# Mutating a minibinder against a bacterial translation initiation factor

The binder covers a surface of the target, a bacterial translation initiation factor, formed by strands, glycine-containing loops and one side of a helix. Lysine and arginine side chains bring positive charge to this patch, while the glycines leave backbone accessible.

Target sequence: MTANNSVTVYSTLKKAPVCRRCGETPCTCPPNHSETMPSQPLRIRLDRKGRKGKSVTLIEGLPANAQQAEALCRTLKNRLGAGGTVREGCIEIQGDHRNKIAQTLAEMNYKTKLISG

Starting sequence of the 92-residue binder: MKFKSKAEVKAKLRERADEVAEYLKTADDFEDNIDLAYGIMEKVFGMDEDDEDTNQASGMLNYIVEEEMGVNIWPLSIDEAKAEIIKFIAER

Predicted structure:
Amino acid sequence: MTANNSVTVYSTLKKAPVCRRCGETPCTCPPNHSETMPSQPLRIRLDRKGRKGKSVTLIEGLPANAQQAEALCRTLKNRLGAGGTVREGCIEIQGDHRNKIAQTLAEMNYKTKLISG
Amino acid sequence: MKFKSKAEVKAKLRERADEVAEYLKTADDFEDNIDLAYGIMEKVFGMDEDDEDTNQASGMLNYIVEEEMGVNIWPLSIDEAKAEIIKFIAER
Repeated sequence: MTANNSVTVYSTLKKAPVCRRCGETPCTCPPNHSETMPSQPLRIRLDRKGRKGKSVTLIEGLPANAQQAEALCRTLKNRLGAGGTVREGCIEIQGDHRNKIAQTLAEMNYKTKLISG
Repeated sequence: MKFKSKAEVKAKLRERADEVAEYLKTADDFEDNIDLAYGIMEKVFGMDEDDEDTNQASGMLNYIVEEEMGVNIWPLSIDEAKAEIIKFIAER
């Protein structure tokens, strides 16, 4: 009794899954011209900033589309409830979230590679 | 202490707004905005710096301030980030 049709009948609001490319619901991506998927895995690594094990998770290897990078960063921040920003084509997320980020990116069909520290 | 949600973090920060503001005004060992969030959770709320919950709560703080104030404080100067946090917690 879990057919997709019954979900559609009961809701006209945009409760669709988060868009894999723009991170929005509903998706507002332009046609495929602005959409890119990297051929190489995104690199996920930990950067220790300062003392006491404080850390930032970095995601490198993003496609050149700044709009896509910002949307991905927003999706990651929302999923993790953590601060972060896009800087020079890399996403920075506060804390050590390597495993959860890898999982979230995999759900969005990105290939990832965890860089050991 | 544990925070289970963003709403709980927000409520607790505003509940102790004066203590947070005083901490930010008197502490002077901040390296970056990660230190701001971590210091609040550690020094005002007494959270253990090695606890995963502390890391999570500090990250939630930065996220909530951006969500509510419309400004990502991560790339700001320390003084600018302090000002935004103080404005956020002063709203009731």

All structures and binding outcomes here come from prediction rather than measurement. Each trial mutates the best binder so far, called the reference.

## 1. Trp74Met

Against the starting reference, the Trp74Met variant wins on predicted affinity by a large margin. In a binder loop, tryptophan lies against target Val56, Gly83, Gly84, Thr85 and Gln94 and hydrogen-bonds to target Glu92. Methionine gives up the Val56 and Glu92 contacts but keeps the rest. Binder Asn55 gains a hydrogen bond to the target Gly53 backbone, and binder Asn62 settles against target Gln94 as binder Ser58 loses its bond there. The slimmer, flexible side chain may let the binder seat better. This variant becomes the reference.

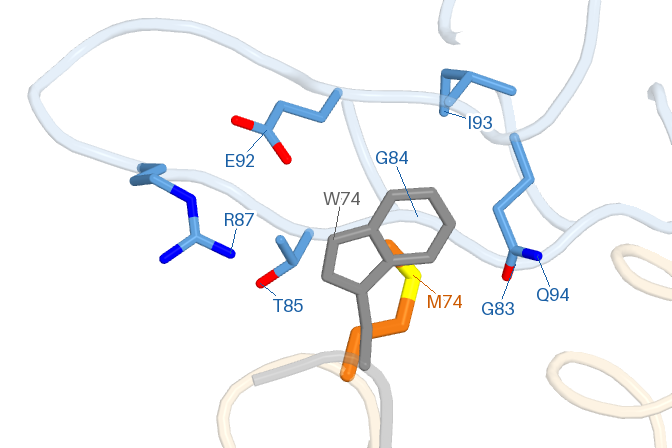
Trp74Met beside target Gly83, Gly84, Thr85 and Gln94, with the old side chain gray, the new one orange and target residues blue. Dashes in these pictures mark polar contacts in a single prediction; some don't hold up in repeat predictions, and the text doesn't count them.

## 2. Tyr38Phe/Asn55Asp/Met69Leu

In the Tyr38Phe/Asn55Asp/Met69Leu variant, the binder's modelled hold on the target is stronger. In helix 3, binder Asp55 trades a hydrogen bond to the target Gly53 backbone for bonds to the backbone and side chain of target Ser55, both suitable donors for a carboxylate. In helix 2, binder Phe38 keeps target Lys54 and adds Lys52, which also gains a salt bridge from binder Glu42. Binder position 69 has no steady contact either way. The contributions cannot be separated, and all three mutations carry forward.

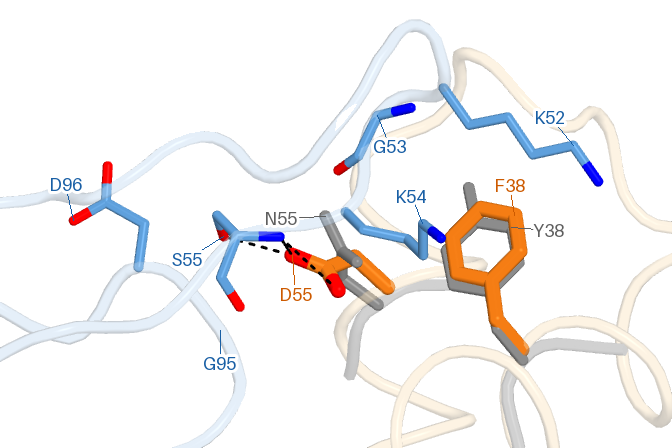
Asn55Asp and Tyr38Phe with target Lys52, Gly53, Lys54 and Ser55.

## 3. Asp55Thr/Gly59His

The Asp55Thr/Gly59His variant is predicted to engage the target far less strongly than the reference. Threonine loses the bonds to target Ser55, and binder Phe38 and Glu42 release target Lys52. Histidine, in helix 3, keeps glycine's backbone bond to target Gly83 and adds contacts with target Gly53, Ala82 and Gln94. These apparently fail to compensate, or its bulk may itself displace the helix.

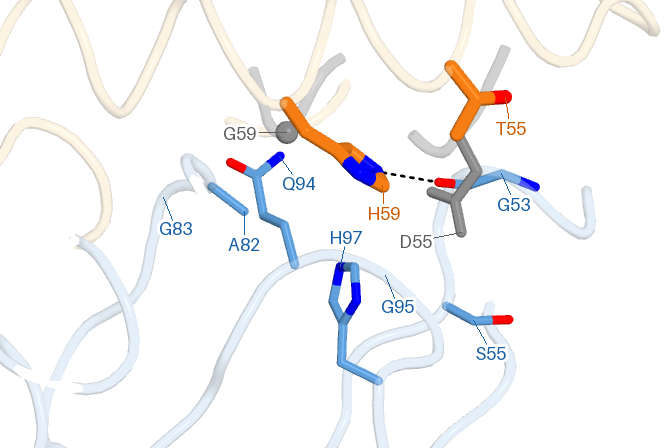
Gly59His and Asp55Thr near target Gly53, Ser55, Gly83 and Gln94.

## 4. Ile89Val

Carrying Ile89Val, the binder is expected to bind much like the reference. Neither residue at this helix 4 position steadily contacts the target, which probably explains why a shorter side chain matters little. The mutation is not kept.

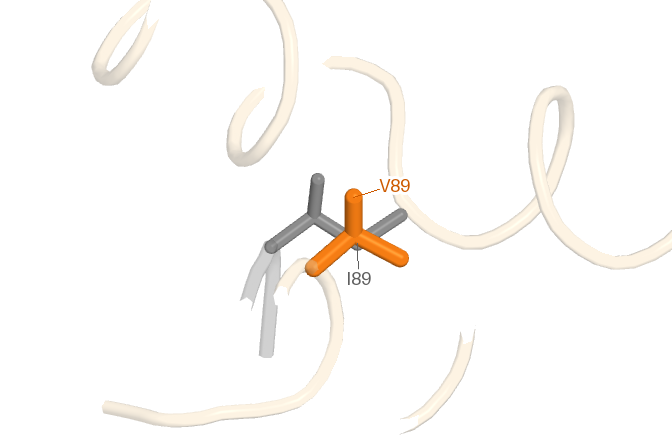
Ile89Val, with no target residue close enough to draw.

## 5. Glu49Lys/Met60Glu

With Glu49Lys/Met60Glu swapped in, the design ends up a weaker predicted binder. Binder loop residue Glu49 rests on target Lys52 and shares a backbone hydrogen bond with target Gly53. Lysine loses that bond and only grazes Lys52, plausibly through charge repulsion. Binder position 60 skims target Gly81 both before and after. The reference stands.

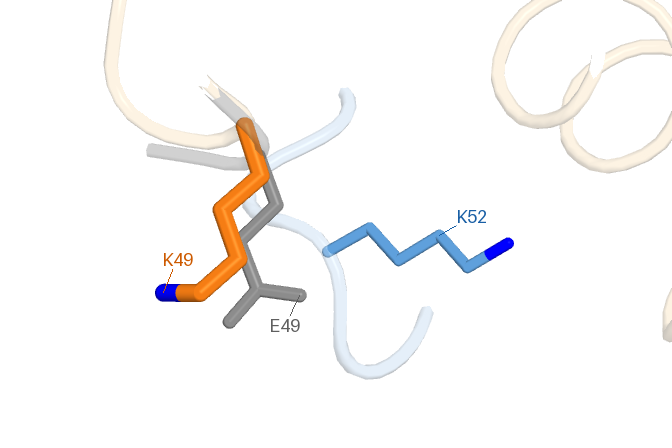
Glu49Lys next to target Lys52.

## 6. Asp55Ser

The binder carrying Asp55Ser underperforms the reference in computed binding. Serine still meets target Gly53 and Lys54 and adds a backbone bond to Gly53, but the bonds to target Ser55 disappear. Binder Phe38, Glu42 and Glu49 also lose contacts with target Lys52. This single mutation suggests that aspartate's reach and charge help align the binder along the target loop.

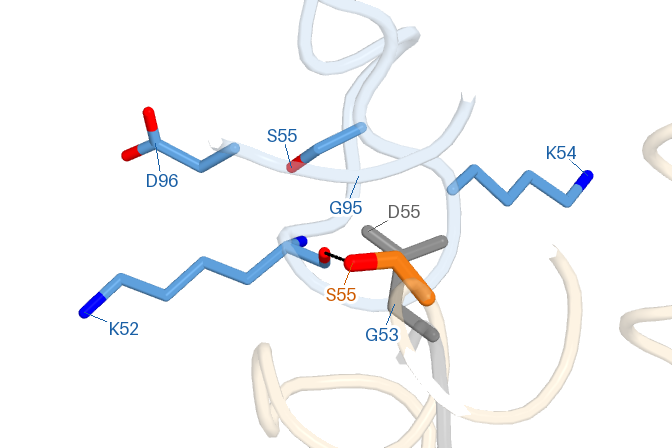
Asp55Ser facing target Gly53, Lys54 and Ser55.

## 7. Gly39Asp/Asp55Gln/Tyr63Leu

Against the reference, the Gly39Asp/Asp55Gln/Tyr63Leu variant loses heavily on predicted affinity. Binder Asp39 adds a salt bridge from helix 2 to target Arg51, and glutamine preserves the bonds to target Ser55. In helix 3, however, leucine loses tyrosine's packing and hydrogen bond with target Asn78. Binder Phe38 also leaves target Lys52, and binder Glu49 loses its backbone bond. The missing phenol or the longer, neutral residue at 55 could each contribute.

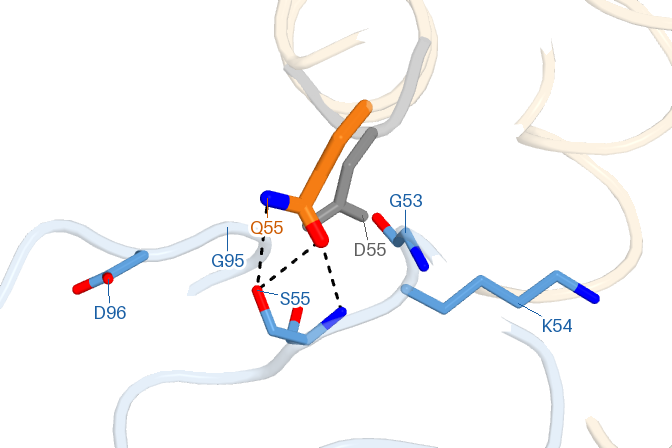
Asp55Gln among target Lys54, Ser55 and Gly95.

## 8. Phe38Leu/Met60Tyr

In the Phe38Leu/Met60Tyr variant, the modelled hold on the target is weaker. Leucine keeps target Lys54 but exchanges Lys52 for Arg51, while tyrosine sits more fully on target Gly81. Despite gains elsewhere, binder Glu42 loses its salt bridge and binder Glu49 its backbone bond. A flat ring at 38 may better support the hydrocarbon stems of the target lysines, though neither mutation is tested alone.

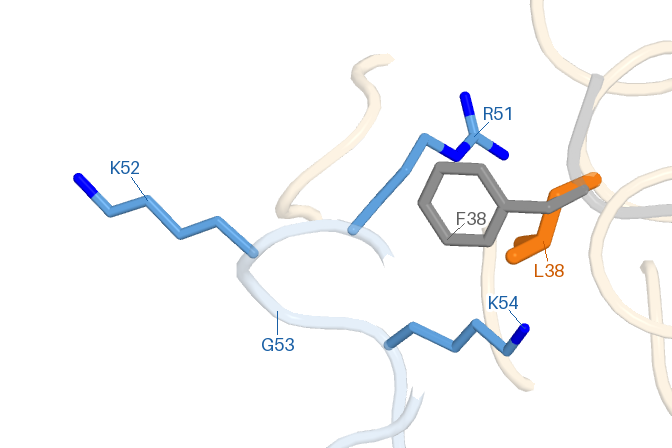
Phe38Leu alongside target Arg51, Lys52 and Lys54.

## 9. Pro75Val

The Pro75Val variant is computed to engage the target less strongly than the reference. Proline, in a binder loop, only brushes target Thr85 and Arg87. Valine packs against Thr85, but binder Met74 loses that contact, and binder Glu52 approaches the like-charged target Asp96. Proline's rigidity may help position the neighbouring methionine.

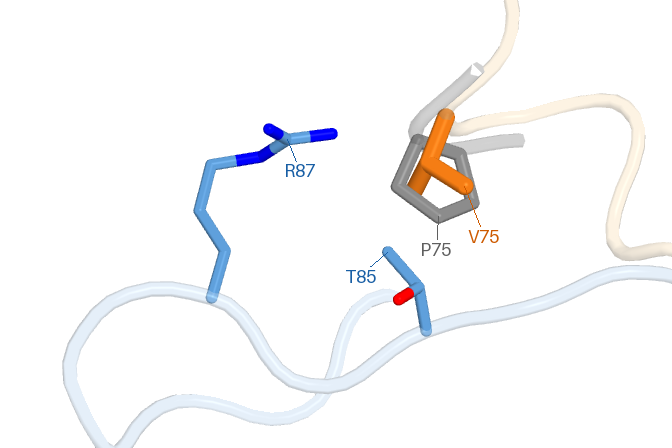
Pro75Val with target Thr85 and Arg87.

## 10. Tyr63Val/Glu66Ser/Asn72Thr

Carrying Tyr63Val/Glu66Ser/Asn72Thr, the binder is predicted to bind far worse than the reference. In the reference, binder Tyr63 covers target Lys77, Asn78, Gly81 and Ala82, binder Glu66 pairs with target Lys77, and binder loop residue Asn72 bonds to the target Gly84 backbone. The variant cannot be placed reliably, so its contacts are unknown. Its smaller side chains may fall short of these partners.

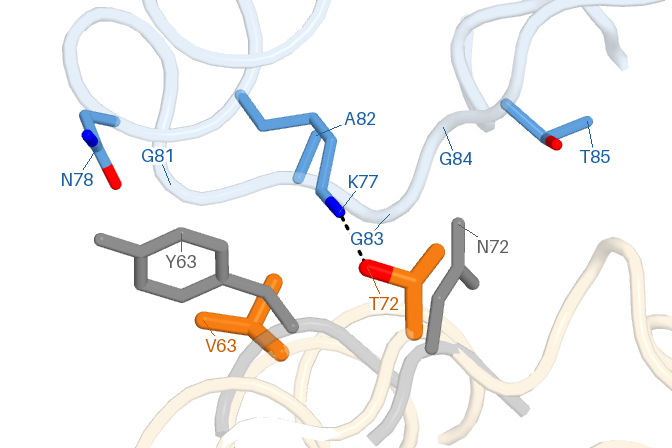
Tyr63Val and Asn72Thr with target Lys77, Asn78 and Gly84.

## 11. Glu42Asp/Asp55Asn

Swapping in Glu42Asp/Asp55Asn yields a weaker predicted binder. The shorter acid in helix 2 no longer bridges to target Lys52. Asparagine keeps a bond to the side chain of target Ser55 but switches its backbone partner to target Gly53. Binder Phe38 and Glu49 also let go of Lys52, and new salt bridges elsewhere apparently do not make up the difference.

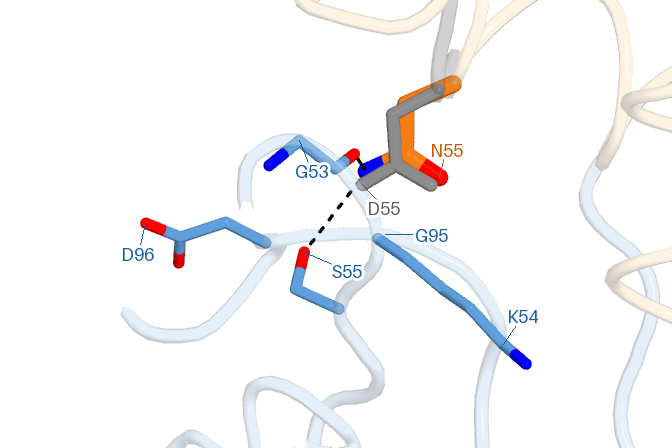
Asp55Asn beside target Gly53, Lys54 and Ser55.

## 12. Lys6Pro/Lys25Tyr

The binder carrying Lys6Pro/Lys25Tyr outperforms the reference in modelled binding. Both positions lie in helix 1. Proline nestles against target Gly81, which lysine scarcely reaches, while position 25 has no steady contact before or after. Closer packing may help, as may removing positive charge from a binder facing a basic surface. Both mutations enter the new reference.

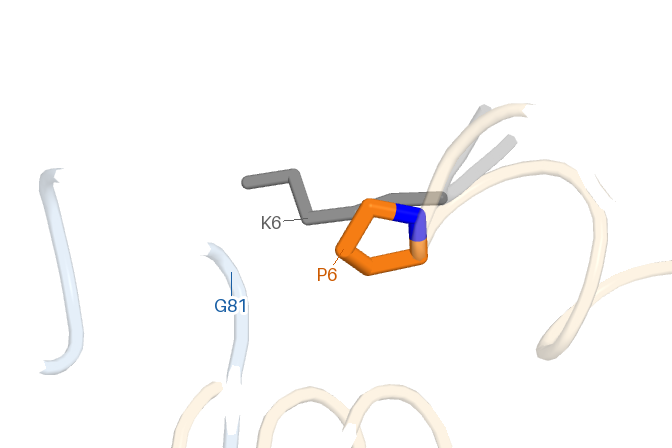
Lys6Pro next to target Gly81.

## 13. Ala81Gly

Against the new reference, the Ala81Gly variant roughly ties on predicted affinity. This helix 4 position makes no lasting target contact with or without its methyl group, and the reference keeps alanine.

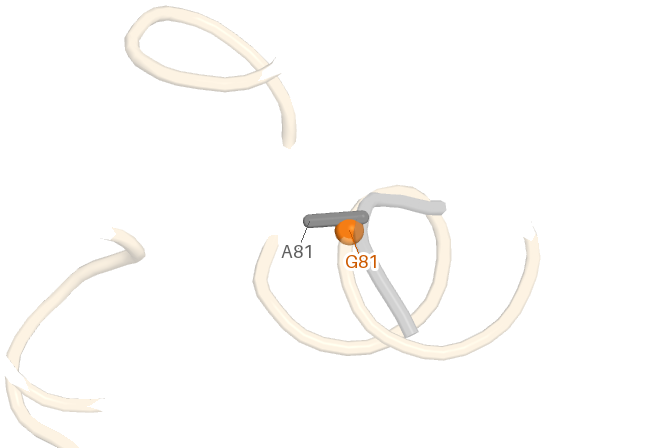
Ala81Gly, with no target residue near enough to show.

## 14. Ile78Pro

In the Ile78Pro variant, the binder's computed hold is weaker. Neither residue steadily touches the target from helix 4, although binder Glu31 loses its salt bridge to target Lys54. Proline may alter the binder's fold, but local contacts do not explain the result.

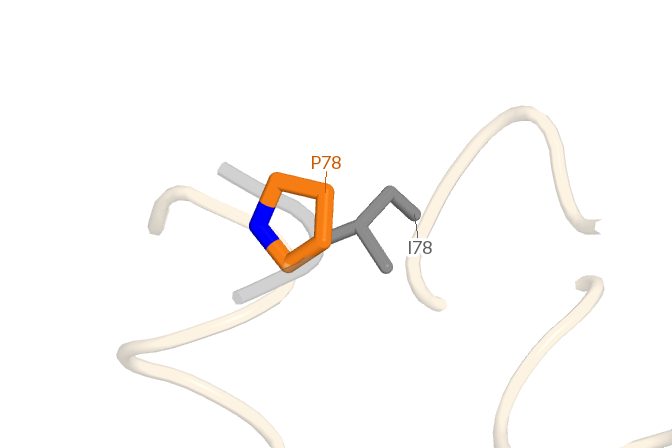
Ile78Pro, with no target residue within drawing range.

## 15. Glu42Trp/Ser58His/Asn72Leu

The Glu42Trp/Ser58His/Asn72Leu variant is expected to engage the target far less strongly than the reference. In helix 3, histidine turns serine's faint contact with target Gln94 into a hydrogen bond and reaches target Lys54. Tryptophan exchanges the salt bridge to target Lys52 for packing against Arg51, and leucine's side chain cannot bond to the target Gly84 backbone. Binder Met74 also slips off target Gly83. The lost polar contacts plausibly outweigh the gains.

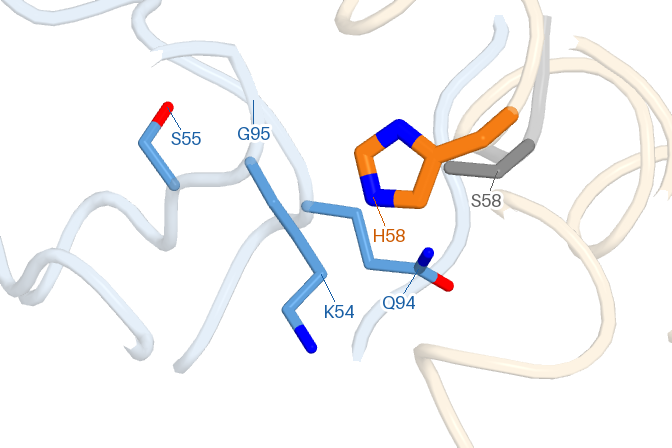
Ser58His near target Lys54 and Gln94.

## 16. Asp35Tyr/Glu49Ser/Gly59Ile

Carrying Asp35Tyr/Glu49Ser/Gly59Ile, the binder is predicted to bind far worse than the reference. The mutations remove the helix 2 acid that pairs with target Lys54 and shorten the residue resting on target Lys52. They also add a branched side chain where the binder backbone bonds to target Gly83. Lost charge and crowding are plausible causes, but no dependable model of the complex emerges to distinguish them.

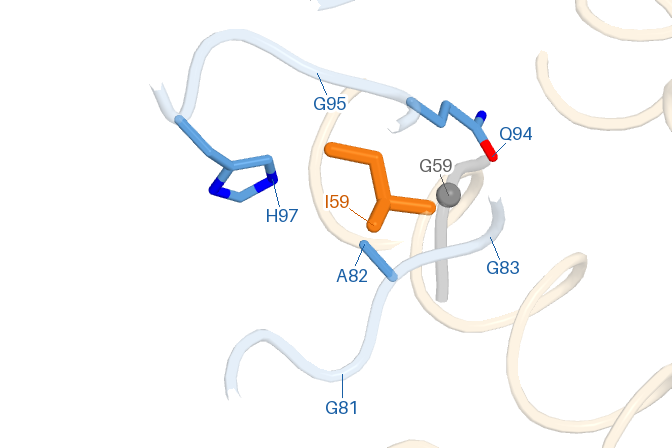
Gly59Ile with target Ala82, Gly83 and Gln94.

## The final design and what the target favors

The best design comes from trial 12 and carries Lys6Pro/Lys25Tyr/Tyr38Phe/Asn55Asp/Met69Leu/Trp74Met. Its predicted binding is far better than that of the start, and its interface is modelled with confidence.

Final sequence: MKFKSPAEVKAKLRERADEVAEYLYTADDFEDNIDLAFGIMEKVFGMDEDDEDTDQASGMLNYIVEEELGVNIMPLSIDEAKAEIIKFIAER

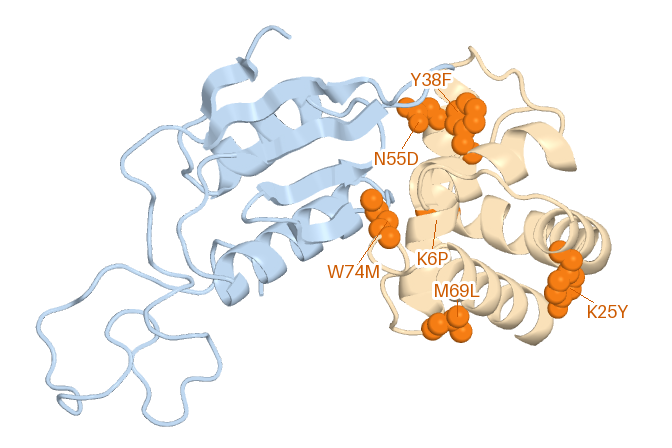
The final complex, with the target pale blue, the binder pale orange and side chains that differ from the start as orange spheres.

The predictions most clearly favor flexible methionine over tryptophan at binder position 74, against target Gly83 to Thr85 and Gln94, with proline beside it at 75. They also favor aspartate at binder position 55, bonded to target Ser55. Single mutations support each choice.

Combined mutations suggest the rest. The target's basic loop suits binder Phe38 surrounded by acids at 35, 42 and 49. The target helix suits binder Tyr63 and Glu66, with binder Pro6 against nearby target Gly81. The exposed backbone of target Gly83 and Gly84 suits glycine at binder position 59 and a hydrogen-bonding amide at 72.

The predictions disfavor proline at binder position 78, along with designs that bring positive charge toward target Lys52, add bulk at binder position 59 or remove these polar pairings, even when new contacts appear elsewhere.